Student: I have two sequences to start from, an antibody Fv and its target, RelE, the toxin of a bacterial toxin-antitoxin module.
Target, RelE from the Patescibacteria group: MKVILTKHAEEKLKRKDIKKFKITKRKLRKFLENPRSRSKTKYGNFAVVDQIDQEHDVRIIYDIIEVGIKVITFHIARKQRYK
Starting design, heavy then light chain: VH: QVQLVQSGAEVKKPGSSVKVSCKASGGDFEDHTIGWVRQAPGQGLEWVGSVVPLLDRINYARKFQGRVTITADKSSNIAYMELTSLRFEDTAVYYCARSPAFYSEVDSGFYTEDDYVWGQGTTVTVSS VL: QSALTQPPSASGSPGQSVTISCTGTYNDVGGYNGVSWYQQHAGKVPKLMIFEVSRRASGVPDRFSGSKSGNTASLTVSGLQAEDEADYYCSSDDFITGDVVFGGGTKLTVL

The two are predicted to dock like this:
């Protein structure tokens, strides 16, 4: 499965507050290949949510394109807000 | 943590223009919808328009089409709303507000109230 | 202009329950939409009470609850208290246009 990132998503991976979670393009690809959940979002995009460590999840926003998947952006959030 | 801070109150004459700023602090400006909502004295809440900075997607309420311009400066995390040809009926408090651009009901546990923040409001008075 | 339909007024006695409806379309309420509810006391700024249909904002008492069925969202206020007397607005995004829609507001009177 071919995965490409927008310029925004590539720049976000390099942000200091994001780097500490050790999220790489390879890790994003892994999440997209075996999603725990998948949903549609506004504007025709898709989302997957998966765990990055014991306290945090990642939500990846993507489009399906002819050659594969284009990652638009991603977000990191703490896990324990489902109580 | 997340705050939207708006520019100060304005007094304007009919026919002039006003430009209100909305500076975001704390997290993910580009990935949210920044909406503009107003409330005239004694009236309900009225949407003016919105921008999603990541997508450069801008929507205007039909009532304001042609008189409003909404922009976002991604480098400074500031959204702007400019309203031209001001009338007495444009006297209102103008709010900016953020919400997730990519919300989906099946992912509802992912966001928090910090993703649904309003600015403090900017009073615009149009008077002769 | 597209708007969500709310009753213009509602009332109840202290201790009773009141439900305020917010009716739209599939594209703005019935689909994947995250409906919000705001409380506004006279002369005050609106306060977020409910977001994403049913989630309470911090500090909001659990006697406030939200739900959705079909194209109608509902705010239920149980155990009514005098301080609940306010205007209530629902809001959502139209999933097709991306436009924000508001209800016209409901004036809740505590008798």
């Amino acid at each position: 499965m071919k995965v490409i990132l927008t310029k925004h998503a590539e720049e976000k991976l390099k942000r200091k507050d994001i780097k500490k979670f050790k999220i790489t393009k390879r890790k994003l690809r892994k999440f997209l290949e075996n999603p725990r959940s998948r949903s549609k979002t506004k504007y025709g995009n898709f989302a997957v949510v998966d765990q990055i460590d014991q306290e945090h999840d990642v939500r990846i926003i993507y489009d399906i394109i002819e050659v594969g998947i284009k990652v638009i952006t991603f977000h990191i959030a703490r896990k324990q807000r489902y109580k | 943590q997340v705050q939207l801070v708006q520019s100060g109150a304005e007094v304007k004459k009919p026919g002039s223009s006003v430009k209100v700023s909305c500076k975001a602090s704390g997290g993910d400006f580009e990935d949210h919808t920044i909406g503009w909502v107003r409330q005239a004295p004694g009236q309900g809440l009225e949407w003016v328009g919105s921008v999603v900075p990541l997508l450069d997607r801008i929507n205007y309420a039909r009532k304001f089409q042609g008189r409003v311009t909404i922009t976002a400066d991604k480098s400074s995390n500031i959204a702007y709303m400019e309203l031209t040809s001001l009338r007495f009926e444009d006297t209102a408090v103008y709010y900016c507000a953020r919400s997730p651009a990519f919300y989906s009901e099946v992912d509802s546990g992912f966001y928090t109230e910090d993703d649904y923040v309003w600015g403090q409001g900017t009073t615009v008075t149009v008077s002769s | 202009q597209s708007a969500l339909t709310q009753p213009p007024s509602a009332s109840g006695s202290p201790g009773q329950s009141v439900t305020i409806s917010c009716t739209g379309t599939y594209n703005d309420v019935g689909g994947y939409n995250g409906v919000s509810w705001y409380q506004q006391h006279a002369g005050k700024v609106p306060k977020l009470m409910i977001f994403e249909v049913s989630r309470r904002a911090s500090g909001v008492p659990d006697r406030f609850s939200g739900s959705k069925s079909g194209n109608t969202a509902s705010l239920t206020v149980s155990g009514l208290q005098a301080e609940d007397e306010a205007d209530y607005y629902c809001s959502s995004d139209d999933f097709i246009t991306g436009d924000v829609v508001f209800g016209g507001g409901t004036k809740l009177t505590v008798l």
How does the antibody sit on the toxin?

Tutor: Residues are numbered sequentially along each chain. Both the structures and the verdicts we discuss are computed, not measured, so whether any design really binds is unknown.

In the starting model the heavy chain does most of the work. Its first loop, CDR-H1, is acidic: heavy D28 and D31 form salt bridges with target K12, and D28 also reaches target R15. In CDR-H2, heavy L54 packs against target H8, I72 and T73, while V52, L55 and R57 lie against target Y43. In the long CDR-H3, heavy F102 packs on target T41, N45, I61 and T73, and heavy F110 covers target V49, D57, V58, R59, H75 and A77. The light chain adds D93, in a salt bridge with target K42, and F95, packed on target T41 and K42.

Student: Take two replacements together, L54Q in heavy CDR-H2 and F102L in heavy CDR-H3. What happens?

Tutor: The pair is computed to be strongly unfavorable, so the starting design remains the parent. Neither new residue is placed with confidence, so there are no reliable new contacts to explain the drop. Both replacements give up hydrophobic bulk, but this design can't say which one matters.

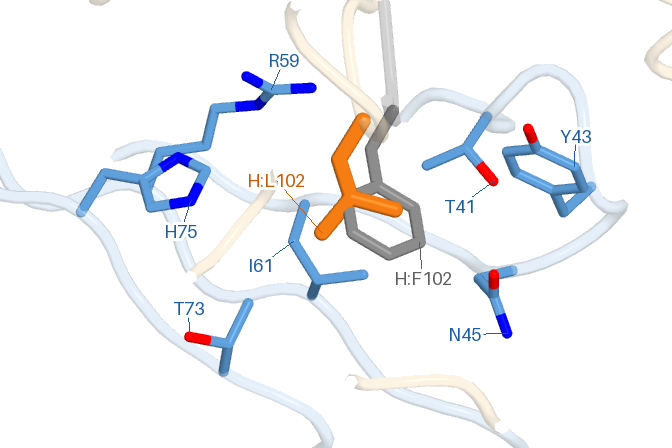
Close-up of heavy F102L, with the old side chain gray, the new one orange, and target T41, Y43, N45, R59, I61, T73 and H75 in blue. Here and below, any dashes link polar atoms that lie close in one sampled model; only those that persist from model to model count as bonds in the text.

Student: Next to L54 is heavy L55, which packs on target Y43. What does L55Y do?

Tutor: Predicted binding is greatly reduced, and the parent stays. Heavy Y55 hydrogen-bonds to target N45 and packs on target I72, but the packing on Y43 is gone, and neighboring L54 loses its contact with target T73. Perhaps the larger, more polar side chain fits poorly in a place that leucine fills well.

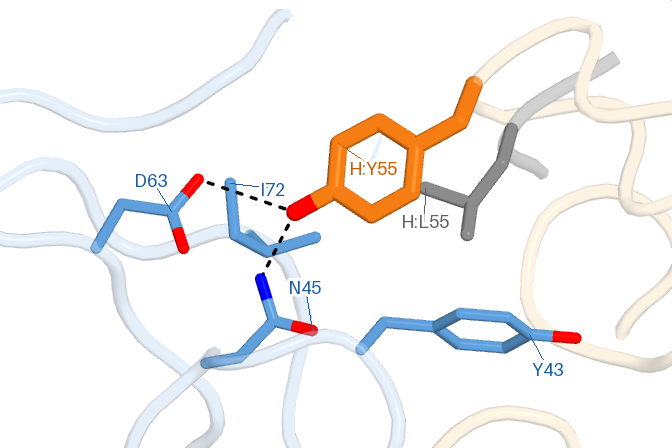
Close-up of heavy L55Y with target Y43, N45, D63 and I72.

Student: Now another pair: L54R in heavy CDR-H2 with F110M in heavy CDR-H3.

Tutor: This design is computed to be far less favorable than the parent, which is kept. Again neither new side chain has a trustworthy position. The pair puts a positive charge where a leucine met target H8, I72 and T73, and removes an aromatic ring from a broad contact. Either could hurt, and the result doesn't separate them.

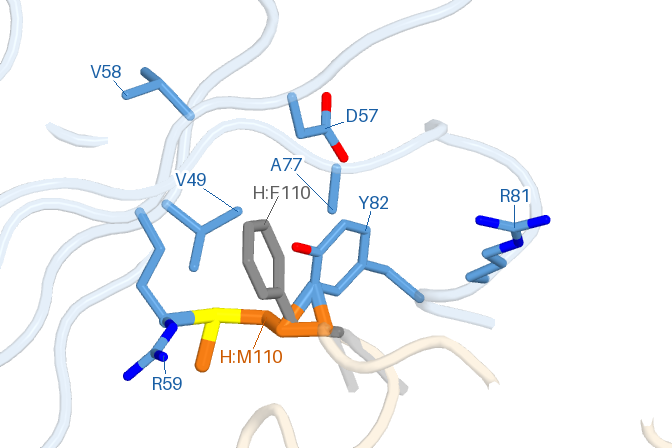
Close-up of heavy F110M with target V49, D57, V58, R59, A77, R81 and Y82.

Student: Heavy G109, just before F110, only grazes target Y82. Does G109L help by adding a hydrophobic side chain?

Tutor: Predicted binding is essentially unchanged, so the parent is retained. Heavy L109 makes only fleeting contact with target Q80 and Y82. The added bulk apparently finds little to pack against.

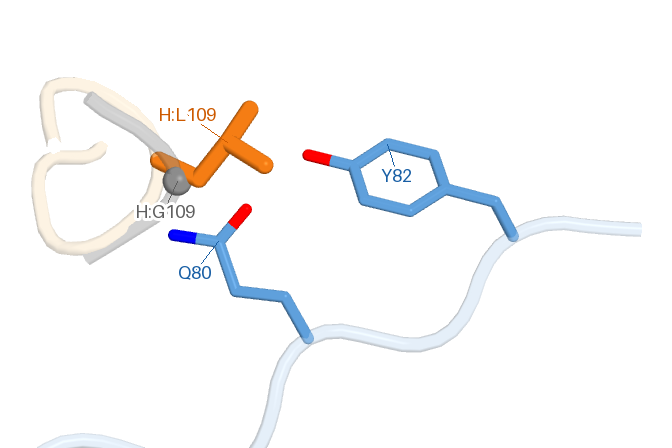
Close-up of heavy G109L with target Q80 and Y82.

Student: What about Y103N in heavy CDR-H3? The tyrosine has only slight contact with target T41, K42 and R59.

Tutor: Predicted binding is improved, and this design becomes the parent. Heavy N103 packs on target K42, hydrogen-bonds to it, and also pairs with it backbone to backbone. Nearby, the backbones of heavy P100 and E105 gain hydrogen bonds to target K42 and K40, F110 reaches target I76, and V106 loses its packing on target S39. A small polar side chain probably suits this strand better than a bulky ring.

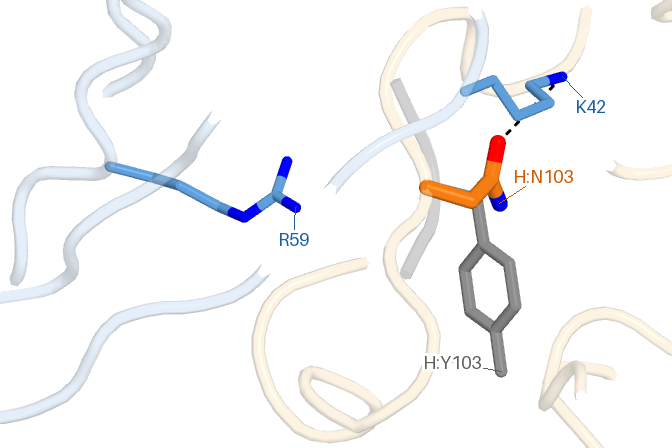
Close-up of heavy Y103N with target K42 and R59.

Student: With N103 in place, how does L55R behave in heavy CDR-H2?

Tutor: It is computed to be highly unfavorable, and the N103 parent stands. Heavy R55 hydrogen-bonds to target N45 but no longer packs on target Y43, and heavy N103 loses its packing on target K42. Tyrosine at 55 made the same trade, gaining N45 and losing Y43, which suggests that the polar contact doesn't repay the lost leucine packing.

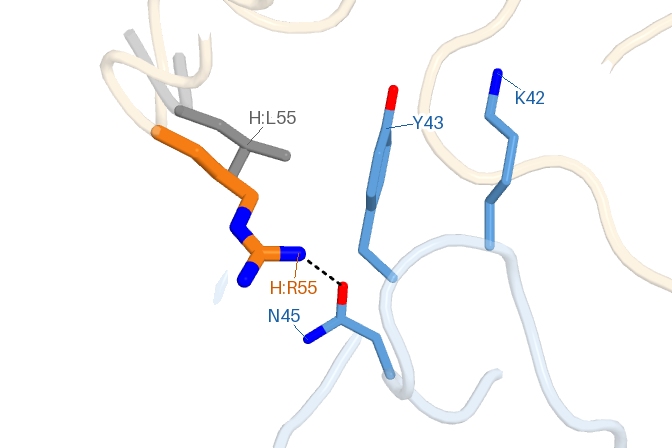
Close-up of heavy L55R with target K42, Y43 and N45.

Student: Turning to the light chain, F95Y keeps the ring in CDR-L3 and adds a hydroxyl. Does that matter?

Tutor: Predicted binding is about the same, so the parent is unchanged. Light Y95 still packs on target K42 but not on T41. Light D93 now packs on K42 and heavy S104 hydrogen-bonds to target R59, while heavy E105 loses its backbone pairing with target K40. The ring is kept, and the gains and losses seem to offset each other.

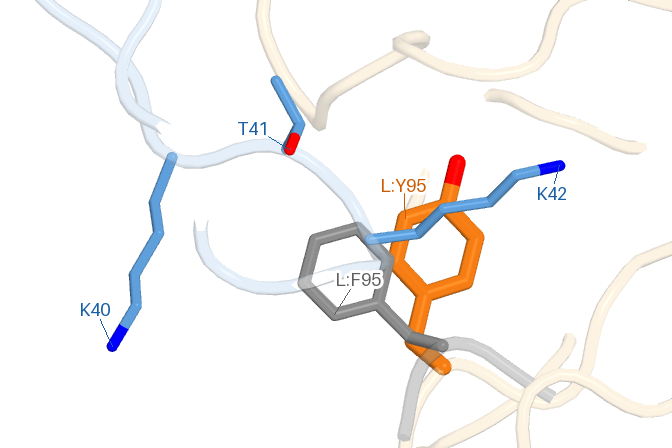
Close-up of light F95Y with target K40, T41 and K42.

Student: Consider F102P in heavy CDR-H3 together with Y32G in light CDR-L1, where the tyrosine only skims target K42.

Tutor: Predicted binding falls sharply, and the parent remains. Neither new residue has a dependable pose. Proline can't supply the aromatic bulk that heavy F102 places among target T41, N45, I61 and T73, though the light-chain change came with it, so the blame can't be assigned.

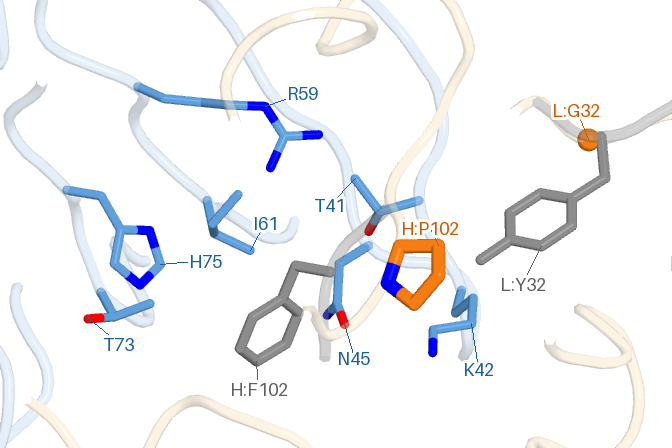
The design with heavy F102P and light Y32G laid onto the earlier design's pose, with target T41, K42, N45, R59, I61, T73 and H75.

Student: Can we see F102L by itself, on the N103 parent?

Tutor: Yes, and it is computed to be much less favorable, so the parent holds. Heavy L102 keeps its packing on target T41 and I61 and its backbone hydrogen bond to R59, but loses N45 and T73. Heavy D31 loses its hydrogen bond to target H8, and the backbones of P100 and N103 lose theirs to target K42. The likely reason is that leucine is smaller than phenylalanine and lacks its ring.

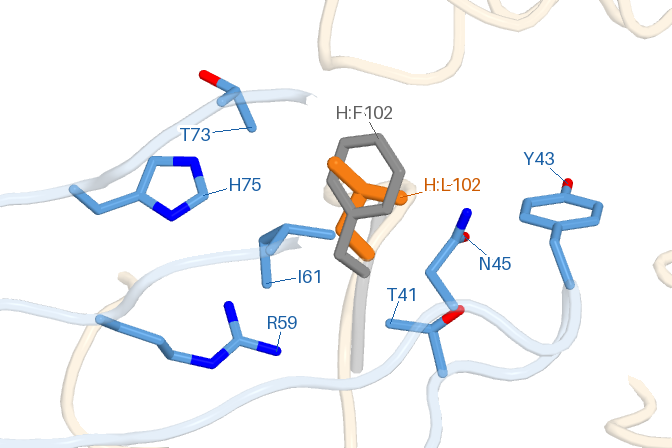
Close-up of heavy F102L on the N103 parent, with target T41, Y43, N45, R59, I61, T73 and H75.

Student: How about L54A in heavy CDR-H2 with A101S in heavy CDR-H3?

Tutor: Predicted binding is reduced, plainly but not drastically, and the parent stays. Heavy A54 just touches target I72, with no packing left on H8 or T73. Heavy S101 keeps the same faint contact with target K42 and Y43 that alanine had. Elsewhere, heavy N103 and light F95 lose packing on target K42 and T41. The shortened side chain at 54 is a plausible cause, but the two changes were not tested apart.

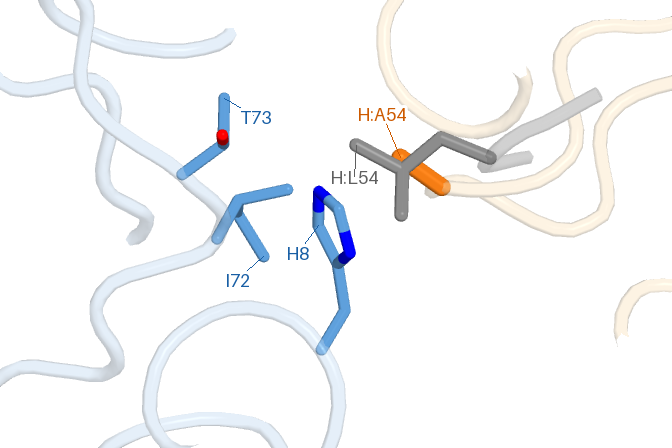
Close-up of heavy L54A with target H8, I72 and T73.

Student: Heavy V52 packs on target Y43. Would V52F do more there?

Tutor: No real change is predicted, and the parent is kept. Heavy F52 still packs on Y43. Heavy R57 gains a hydrogen bond to the backbone of Y43, and L55 now packs on target I72, but D28 loses its salt bridge with target K12 and P100 its backbone bond to K42. A larger hydrophobic group seems tolerated here, without a net gain.

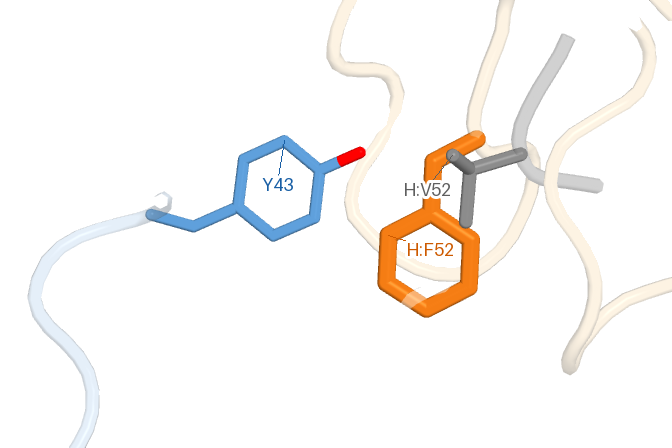
Close-up of heavy V52F with target Y43.

Student: Now S104G and F110Y, both in heavy CDR-H3.

Tutor: The pair leaves predicted binding roughly level, so the parent doesn't change. Heavy Y110 packs only on target V49 and R59, far fewer partners than F110 had, while G104 touches the target as lightly as serine did. The shrunken contact would suggest a loss, so the contacts don't explain the even result.

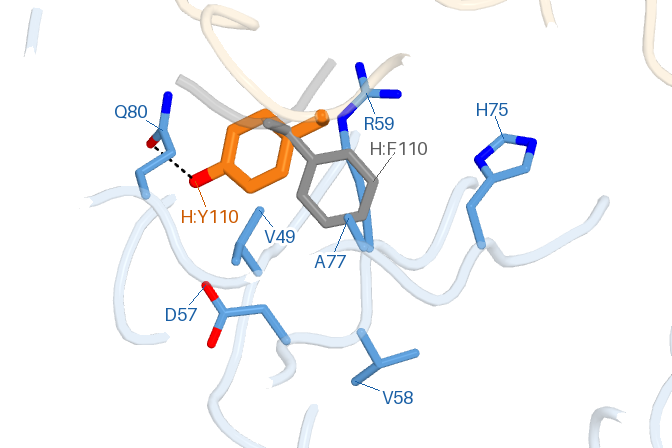
Close-up of heavy F110Y with target V49, D57, V58, R59, H75, A77 and Q80.

Student: In heavy CDR-H1, T33 comes just within reach of target K42. What if it becomes glycine, T33G?

Tutor: Predicted binding is unchanged within the margin that counts, and the parent stays. Heavy G33 has no steady contact with the target, and heavy E105 loses its backbone pairing with target K40. The threonine side chain was probably contributing little.

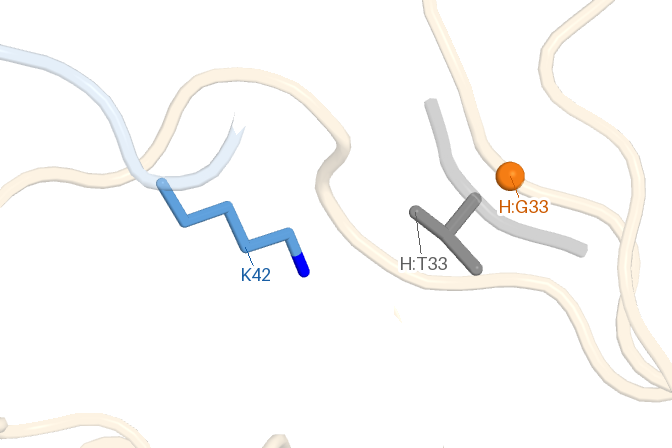
Close-up of heavy T33G with target K42.

Student: Heavy E30 packs on target H8 and hydrogen-bonds to it. What does reversing the charge, E30R, do?

Tutor: It is computed to be unfavorable, so E30 remains in the parent. Heavy R30 gives up H8 and forms a salt bridge with target E11 instead. That new bond doesn't make up the difference, perhaps because a positive charge is a poor match for a surface that also holds target K12 and R15.

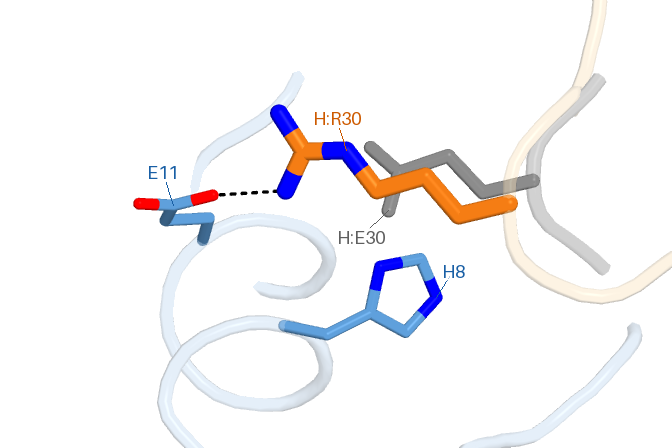
Close-up of heavy E30R with target H8 and E11.

Student: And D31K with T33I, both in heavy CDR-H1?

Tutor: Predicted binding is reduced by a wide margin, and the parent is kept. In the parent, heavy D31 has a salt bridge with target K12 and hydrogen bonds to H8, T73 and H75; heavy K31 only packs on H75. Heavy I33 gains packing on target Y43, and heavy E30 picks up salt bridges with K12 and R15 as D28 loses its own. Lysine facing lysine is the likelier problem, but the pair doesn't prove it.

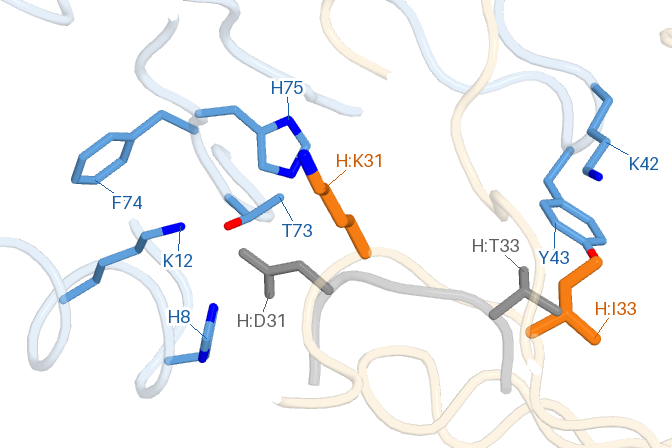
Close-up of heavy D31K and T33I with target H8, K12, K42, Y43, T73, F74 and H75.

Student: In the parent, heavy D107 has no steady contact with the target. Does D107N change anything?

Tutor: Predicted binding comes out about equal, and the parent is retained. Heavy N107 packs on target R59, and S104 hydrogen-bonds to the same arginine. Against that, heavy N103 loses its packing on target K42 and E105 its backbone bond to K40. Losing the negative charge may cost little when it wasn't engaged.

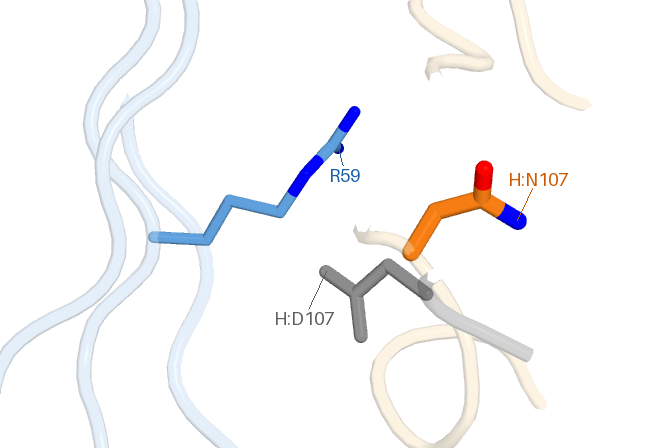
Heavy D107N, with the old binder laid onto the new pose, and target R59.

Student: What about D31E, which keeps the charge in heavy CDR-H1 but lengthens the side chain?

Tutor: It is computed to be favorable, and this design is the new parent. Heavy E31 keeps the salt bridge with target K12 and the hydrogen bonds to H8, T73 and H75, and it now packs on H8 as well. Some contacts elsewhere go, including light F95 on target T41. The extra length probably lets the acid cover more of the target without giving up its charge.

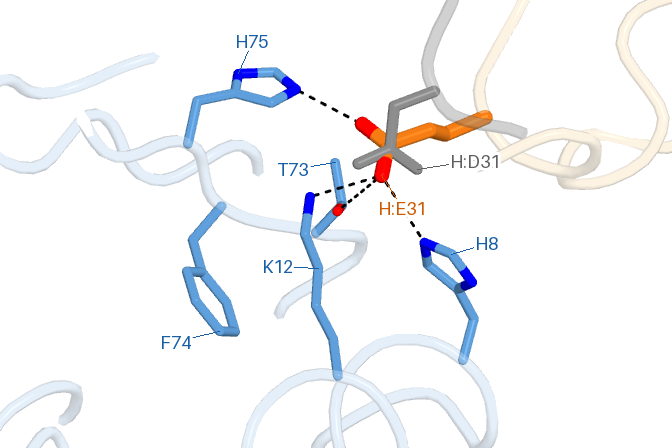
Close-up of heavy D31E with target H8, K12, T73, F74 and H75.

Student: Then H32Y in heavy CDR-H1 with G31R in light CDR-L1. Neither original residue has a steady contact with the target.

Tutor: Predicted binding is improved, and the design is carried forward. The contacts don't really explain why. Heavy Y32 still has no steady contact, and light R31 sits near target K40, a like charge that would normally be unhelpful. Around them, heavy L55 gains packing on target I72, heavy E105 regains its backbone pairing with K40, and light Y32 packs on K42. Credit can't be split between the two.

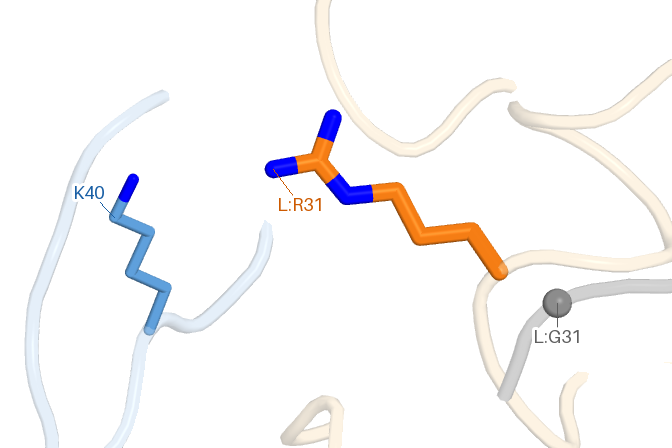
Close-up of light G31R with target K40.

Student: So which design is best overall?

Tutor: This one, carrying heavy D31E, H32Y and Y103N and light G31R. It is computed to be far more favorable than the starting design, with a confidently modelled interface.
Final design, heavy then light chain: VH: QVQLVQSGAEVKKPGSSVKVSCKASGGDFEEYTIGWVRQAPGQGLEWVGSVVPLLDRINYARKFQGRVTITADKSSNIAYMELTSLRFEDTAVYYCARSPAFNSEVDSGFYTEDDYVWGQGTTVTVSS VL: QSALTQPPSASGSPGQSVTISCTGTYNDVGRYNGVSWYQQHAGKVPKLMIFEVSRRASGVPDRFSGSKSGNTASLTVSGLQAEDEADYYCSSDDFITGDVVFGGGTKLTVL

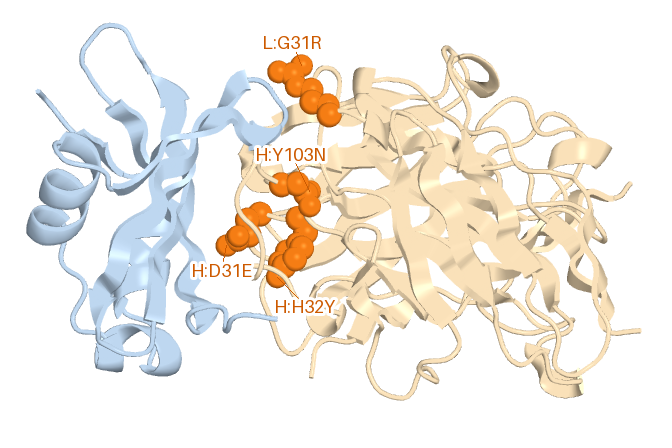
The whole final complex, target pale blue and binder pale orange, with the side chains that differ from the start as orange spheres.

Student: What does this target want from a binder, then?

Tutor: The predictions favor three things. First, acidic side chains in heavy CDR-H1, facing the basic patch of target H8, K12 and R15. Glutamate does better than aspartate at 31, and arginine at 30 is unfavorable. Lysine at 31 went with a large loss, though only alongside T33I.

Second, hydrophobic side chains in the middle. Heavy F102 is the clearest case, since leucine alone costs a lot even while keeping some of the contacts. Heavy L55 should stay leucine, as both tyrosine and arginine are strongly unfavorable. Heavy L54 looks similar, with glutamine, arginine and alanine all going with losses, but always beside a second change. At 52, valine and phenylalanine serve equally well against target Y43. At 110, phenylalanine makes the broad contact; tyrosine held level alongside S104G, while methionine fell with L54R, so an aromatic ring is only a cautious preference.

Third, a small polar residue at heavy 103, where asparagine engages target K42 through both side chain and backbone. In the light chain, D93 offers K42 an opposite charge, though it was never varied, and either phenylalanine or tyrosine serves at 95.

What to avoid is positive charge facing the basic patch, and trading hydrophobic packing in the center for a single polar contact. Heavy 33, 107 and 109 tolerated the single replacements tried, so they offer less leverage. The arginine at light 31 is no general rule, because its benefit is tied to heavy H32Y and remains unexplained.